# Mutating a minibinder against shikimate kinase

The binder covers a mostly helical surface of shikimate kinase from Chloroflexota, where exposed hydrophobic side chains lie among acidic and basic ones. All structures and binding outcomes here are computed predictions, not laboratory measurements.

Target: MWSGVLATNERNIVLTGFMGTGKTTVGRLVAQQIGWQFVDSDDAIVERAGLSIPEIFTQHGEEVFRQIEREVCRSLAVQQAVVIATGGGMLVDAVNRQIMLDSGFVVCLMATPAAIESRLTGAEATNRPLLQHDWIALFNSRQEAYNMIPHQVDTTDKSPDEVAQEIVNLWRNA

Starting binder: MSERERVIRAVLEYVAGVLELPPEEKRYLRRNPEVLMEYARRAAERLEGEKDRKKAWFLIEYLFNALEKYP

Backbone model:
């Protein structure tokens, strides 16, 4: 059956955002809804490096990881009609961010700090306020970059299906 | 070895080094990665240098991503 196989020359849909916002889950659902391929940029990094991301970082350091990340960003940006879920740090880099904004429809998935903490820690860990403070510094450090992305979708109190539908609606009306 | 297992192993070795965990506790955490997440946060709190804390939080991020992606 010929459905979705005759893909258009559509620019990529790129999902970014902090950990715990559901980028991969939502990205798969978006791809399913519109009949496009789905790519997780972290999987592309792992494939290129032959190592897990923690292994890259611990064995070769952050700079090597960021170099591979930049190469993957450029490689994905030249594709068409793909839904891309990025790692949380990829579009914090201003050059990577501009490449994706110039080449695709970029959406930043948002959630409140409380919602992210709940997803990070589970019920038992929510009684650990000190740990909450430490990750909030990382969260805050990324907000300036995320705010430069014009399309933002709040995931707090929404199912992945609801978020995916909202993204598809935004994309069709863009 | 699955990507999930590779991530868990890499994070566990780092955390176990920082917290000086005995082998019995390492084996437990390998089988209980949600608990490893808590220990990784403890490791980050214990580290005094900005570079070391950044590394720890990077590893926490990718452990979380793996558990979310491969439940």
């Amino acid at each position: 059956m010929w459905s979705g196989v005759l893909a258009t020359n559509e620019r990529n849909i790129v999902l970014t955002g902090f950990m715990g916002t559901g980028k991969t889950t939502v990205g798969r659902l978006v791809a399913q809804q519109i009949g496009w391929q789905f790519v997780d940029s972290d999987d592309a990094i792992v494939e290129r490096a032959g190592l897990s991301i923690p292994e890259i970082f611990t064995q070769h350091g952050e700079e090597v990881f960021r170099q591979i990340e930049r190469e993957v960003c450029r490689s994905l940006a030249v594709q068409q009609a793909v839904v891309i879920a990025t790692g949380g740090g990829m579009l914090v880099d201003a050059v990577n961010r501009q490449i994706m904004l110039d080449s695709g429809f970029v959406v930043c998935l948002m959630a409140t700090p409380a919602a992210i903490e709940s997803r990070l820690t589970g019920a038992e860990a929510t009684n650990r306020p000190l740990l909450q403070h430490d990750w909030i510094a990382l969260f805050n450090s990324r907000q300036e970059a995320y705010n430069m992305i014009p399309h933002q979708v709040d995931t707090t109190d929404k199912s992945p299906d609801e978020v995916a539908q909202e993204i598809v609606n935004l994309w069709r009306n863009a | 070895m699955s990507e999930r297992e590779r991530v868990i192993r890499a994070v566990l070795e780092y955390v176990a080094g920082v917290l000086e965990l005995p082998p019995e506790e390492k084996r437990y955490l390998r089988r209980n990665p949600e608990v490893l997440m808590e220990y990784a946060r403890r490791a980050a709190e214990r580290l005094e240098g900005e570079k070391d804390r950044k590394k720890a939080w990077f590893l926490i991020e990718y452990l979380f991503n793996a558990l979310e992606k491969y439940p």

Each round mutates the reference, the best binder so far, and is compared with it.

## Round 1: K55->L + N65->D + K69->R

Problem: What does redistributing charge along helix 4 do?

Solution: Predicted binding is much weaker. L55 packs against target F57, and R69 adds target D42 to lysine's salt bridges with D40 and D43. However, D65 puts a negative charge beside that same D42. Repulsion is a plausible cause, though no mutation is tested alone.

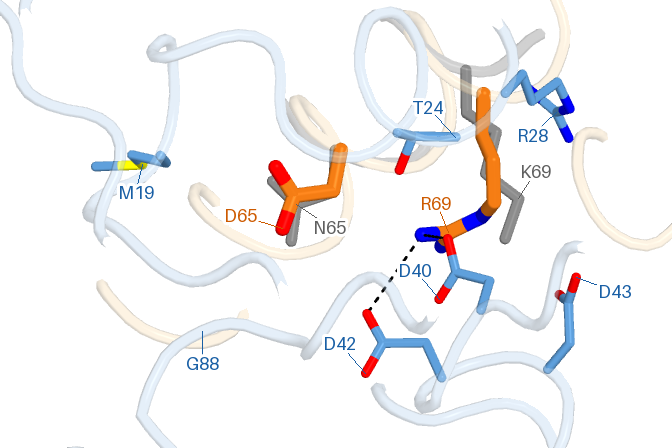
K69->R and N65->D near target D40, D42 and D43, with old side chains gray, new ones orange and target residues blue. The close-ups each come from a single predicted structure, whose polar contacts are dashed; the description keeps to bonds found in a majority of the models.

## Round 2: W57->Y

Problem: Does a smaller aromatic ring on helix 4 matter?

Solution: Predicted binding is essentially unchanged, so the reference stays. Tyrosine lies against target D134 and W135 as tryptophan does, suggesting that either ring serves.

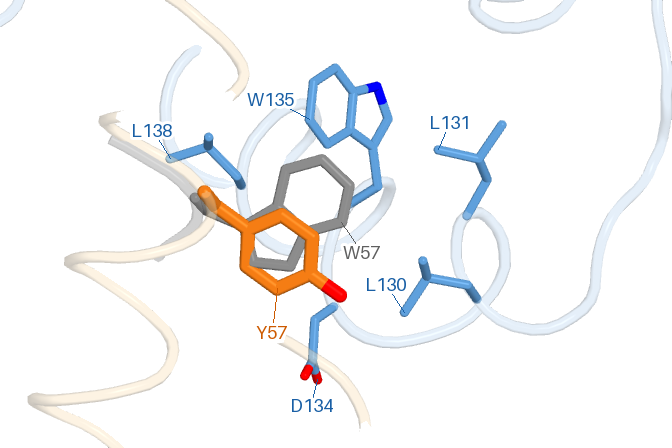
W57->Y beside target D134 and W135.

## Round 3: W57->Y + F58->Y + Y62->A

Problem: How does rearranging helix 4's aromatics fare?

Solution: The modelled interface improves, and this becomes the reference. Y58 keeps phenylalanine's contact with target F57, while its hydroxyl permits a hydrogen bond to target E62. A62 gives up tyrosine's bond to target D42 but still meets I53 and P54. Since W57->Y alone is neutral, the gain probably involves one or both of the others.

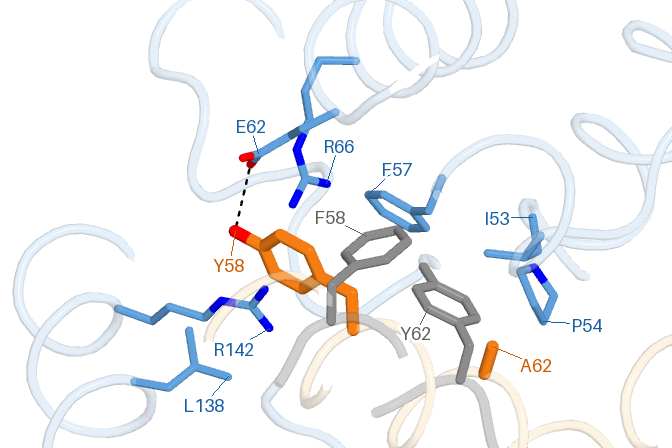
F58->Y and Y62->A near target I53, P54, F57 and E62.

## Round 4: Y14->F + E38->D + F64->M

Problem: What follows from conservative changes in helices 1, 3 and 4?

Solution: The variant underperforms badly in silico. F14 and D38 lose their predecessors' faint contacts with target T58 and R128, respectively. Flexible M64 keeps target L120 but trades G20 for M19, and binder Y70 loses its hydrogen bond to target D43. Removing the ring may contribute, but the effects cannot be separated.

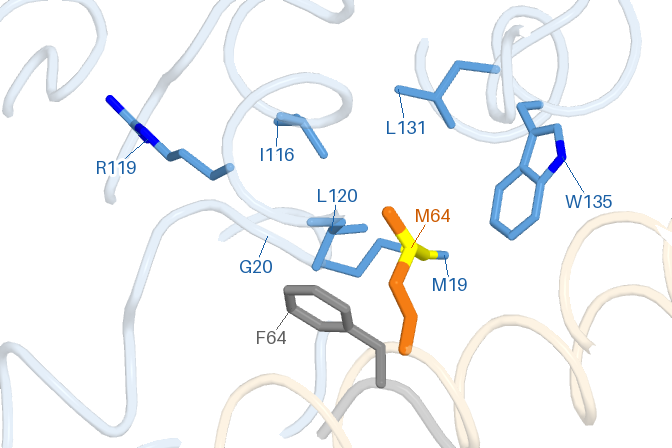
F64->M among target M19, G20 and L120.

## Round 5: E3->L

Problem: Does a hydrophobic residue suit the start of helix 1?

Solution: This mutation is predicted to impair binding. Leucine touches target V46 and S52 just as glutamate does, while binder L59 loses target T58. These contacts leave the decline largely unexplained.

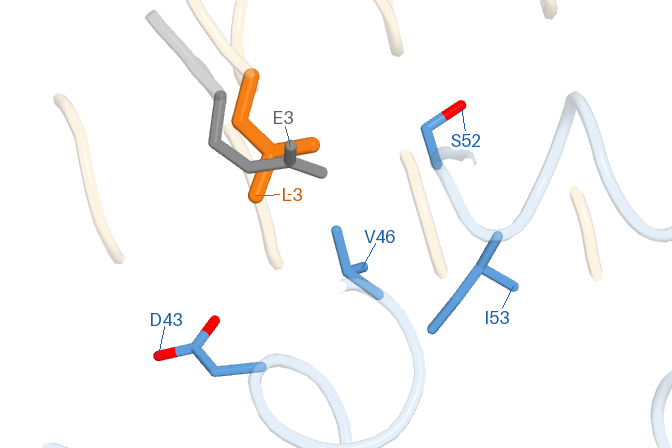
E3->L beside target V46 and S52.

## Round 6: L59->Y

Problem: What does a ring midway along helix 4 do?

Solution: The modelled interface deteriorates sharply. Leucine rests on target P54 and T58; tyrosine keeps P54 and hydrogen-bonds to T58 instead. Binder Y58 gains a bond to target R66, but binder A62 loses target I53 and binder K69 packs less against target D40. The bulky ring may unseat the helix.

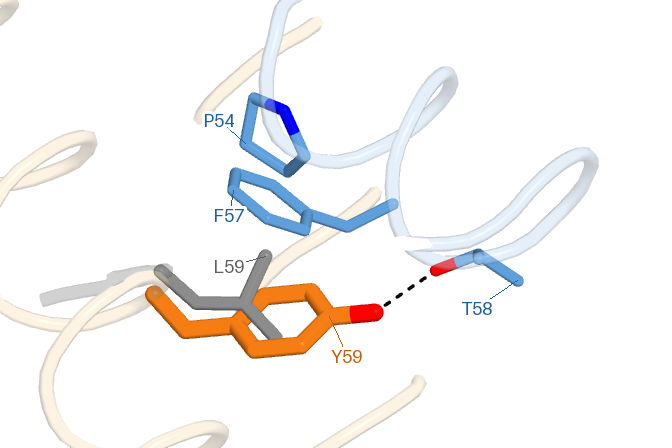
L59->Y near target P54, F57 and T58.

## Round 7: R6->M + Y57->F + Y58->F

Problem: How does the binder respond to less polar side chains in helices 1 and 4?

Solution: It is predicted to bind much worse. M6 rests on target S52, which arginine only grazes, but binder E3 loses that contact. F57 of the binder keeps target D134 and loses W135. F58 reaches target I53 and F65 but cannot hydrogen-bond to E62. The hydroxyls may matter, although neither is removed alone.

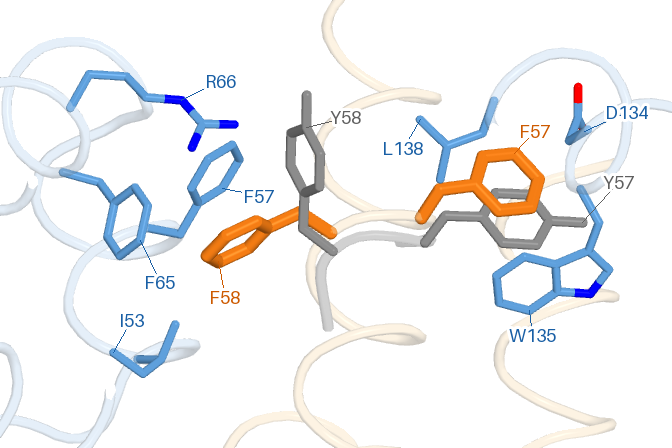
Y58->F and Y57->F near target F57, F65, D134 and W135.

## Round 8: V7->T + F64->Y + P71->A

Problem: What comes of adding hydroxyls to helices 1 and 4 and replacing the terminal proline?

Solution: Predicted binding is far weaker. T7 still meets target P54, Y64 adds target M19 to phenylalanine's G20 and L120, and position 71 makes no lasting contact either way. The contacts offer no clear explanation, though polar threonine may suit the proline ring less well than valine.

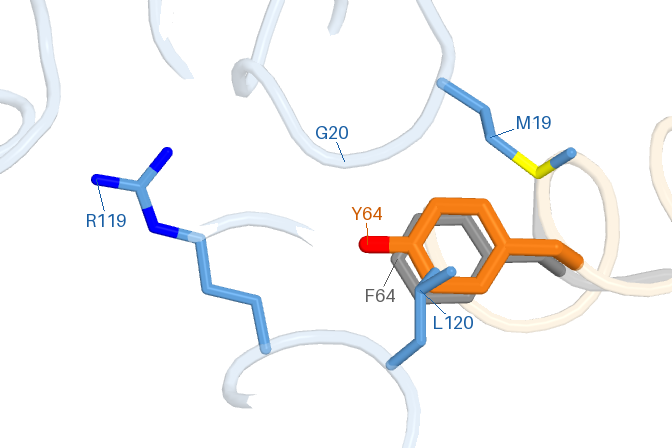
F64->Y beside target M19, G20 and L120.

## Round 9: K55->V

Problem: Does a short, branched residue here alter helix 4's fit?

Solution: The variant performs about equally in silico, and the reference stays. Valine loses lysine's contact with target F57, so that contact appears dispensable.

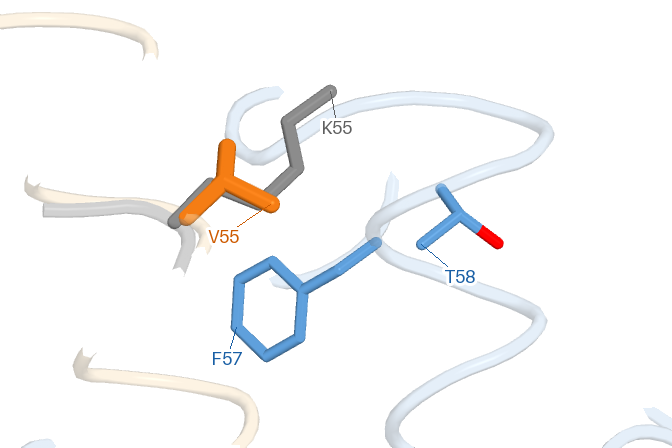
K55->V near target F57 and T58.

## Round 10: R6->H + R53->E + K69->W

Problem: What happens when three basic residues in helices 1 and 4 are replaced?

Solution: The design underperforms severely in silico, and its placement is too uncertain to assign contacts. In the reference, R6 only brushes the target, while R53 forms a salt bridge with target D134 and K69 with target D40 and D43. Neither glutamate nor tryptophan can replace those bridges, which plausibly contributes.

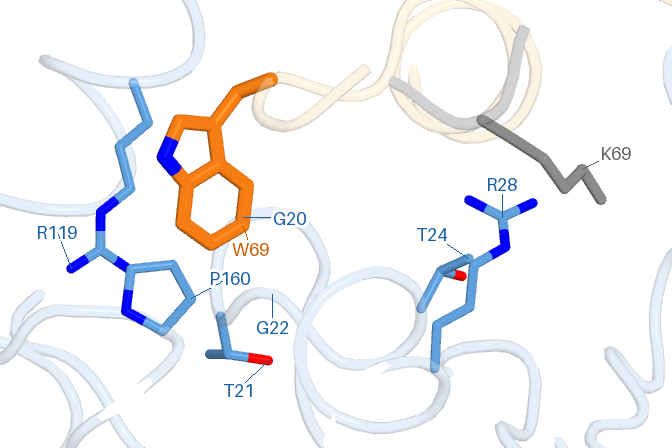
K69->W, laid onto the reference pose, near target T24 and R28.

## Round 11: R41->W + L59->M + E61->V

Problem: How do these hydrophobic replacements in helices 3 and 4 fare?

Solution: Together they are predicted to impair binding greatly. W41 adds target T121 and L131 to arginine's contact with W135, which binder Y57 now loses. M59 adds target F57. V61 still touches target M19 but forfeits glutamate's salt bridge to R142. The extra packing may not repay these losses.

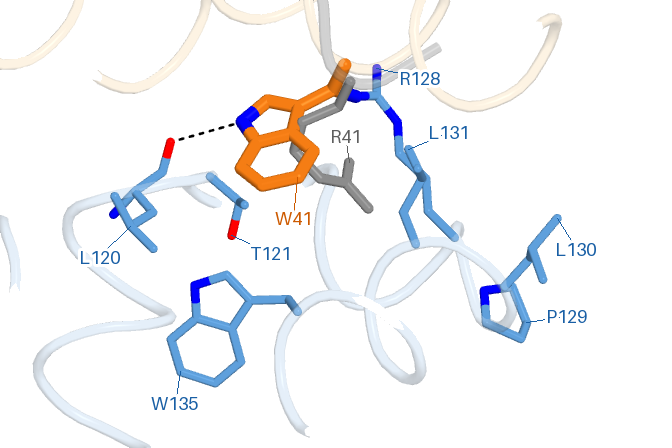
R41->W near target T121, L131 and W135.

## Round 12: E34->N + E61->Q + F64->S

Problem: What do neutral polar residues in helices 3 and 4 do?

Solution: Predicted binding is much weaker, with no reliable binding position. In the reference, E34 only skims target E124. Q61 lacks the charge that pairs with target R142, and S64 lacks the ring that covers target G20 and L120; either loss could be responsible.

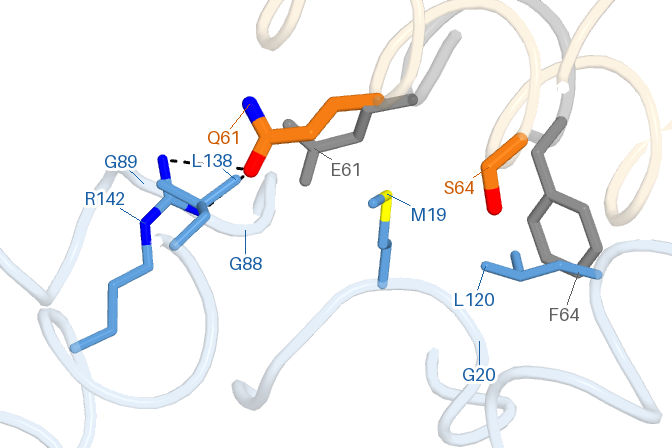
E61->Q and F64->S near target M19, G20, L120 and R142.

## Round 13: R6->H + V7->T + Y58->M

Problem: What results from pairing two helix 1 changes with methionine on helix 4?

Solution: The modelled interface deteriorates markedly. H6 remains peripheral and T7 keeps target P54. M58 retains target F57 but loses the hydrogen bond to E62. That echoes round 7, although V7->T, shared with round 8, is also suspect.

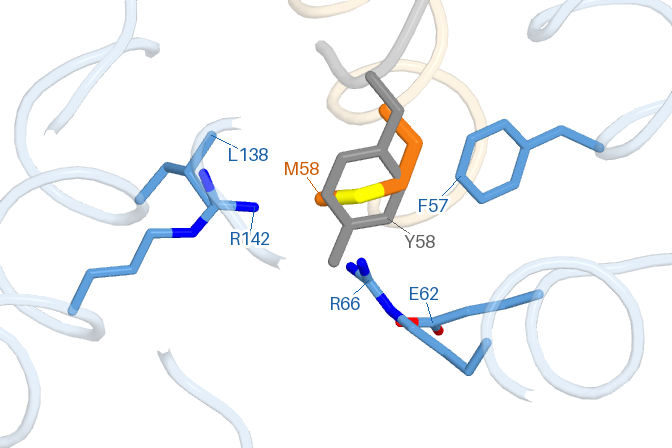
Y58->M beside target F57 and E62.

## Round 14: K69->R

Problem: Does exchanging one base for another at the end of helix 4 matter?

Solution: The variant is predicted to bind better and becomes the reference. The salt bridges shift from target D40 and D43 to D42 and D43, and R69's backbone hydrogen-bonds to target R28. Binder E68 gains bonds to the backbone of target T24 and T25. Arginine's broad guanidinium group probably suits the clustered aspartates, which casts further suspicion on N65->D in round 1.

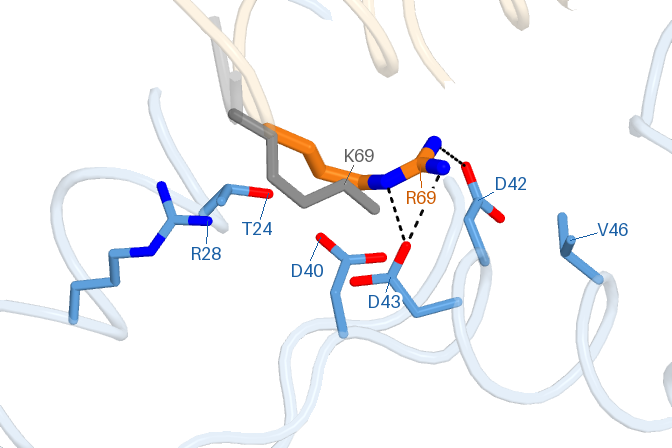
K69->R near target R28, D40, D42 and D43.

## Round 15: V35->I + K55->L + F64->Y

Problem: How does this combination across helices 3 and 4 perform?

Solution: It outperforms the reference in silico and replaces it. Position 35 still makes no persistent target contact. L55 settles against target F57, which lysine only brushes in the reference, and Y64 keeps phenylalanine's contacts with target M19, G20 and L120. Binder I60 gains target M19, and binder E68's backbone bonds to target R28. Closer hydrophobic packing may help, but no single mutation can be credited.

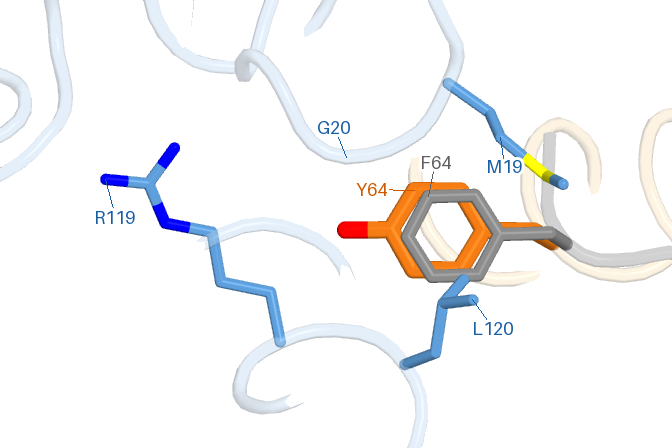
F64->Y against target M19, G20 and L120.

## The final design

The best design carries W57->Y + F58->Y + Y62->A from round 3, K69->R from round 14 and V35->I + K55->L + F64->Y from round 15. It is predicted to bind far better than the starting binder, with a confidently modelled interface.

Final binder: MSERERVIRAVLEYVAGVLELPPEEKRYLRRNPEILMEYARRAAERLEGEKDRKLAYYLIEALYNALERYP

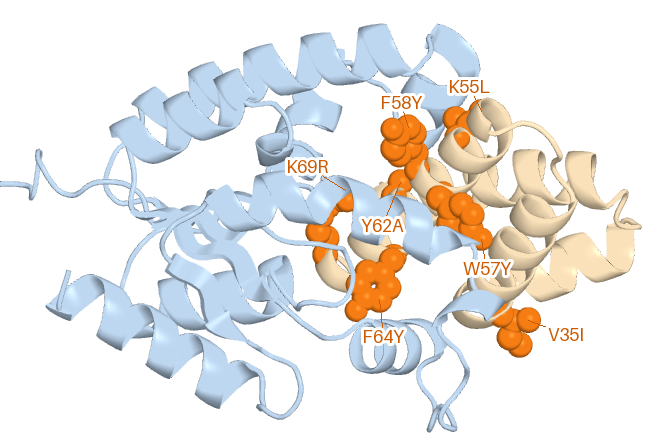
The final complex, with the target pale blue, the binder pale orange and side chains that differ from the start as orange spheres.

## What this target wants

The predictions favor an interface carried mainly by binder helix 4. Around target I53, P54 and F57, they favor compact hydrophobic residues: V7 from helix 1, L59 and A62. Binder position 57 accepts tyrosine or tryptophan against target W135, and position 64 appears to prefer an aromatic ring over target M19, G20 and L120.

The favored polar pairings are binder Y58 with target E62, binder E61 with target R142, and binder R69 with target D42 and D43. Only the arginine's benefit is shown by a single mutation.

The predictions disfavor tyrosine at binder position 59 and leucine at position 3. On the weaker evidence of combined mutations, they also argue against an acid at 65, threonine at 7, and losing the hydroxyl at 58 or the charges at 53, 61 and 69.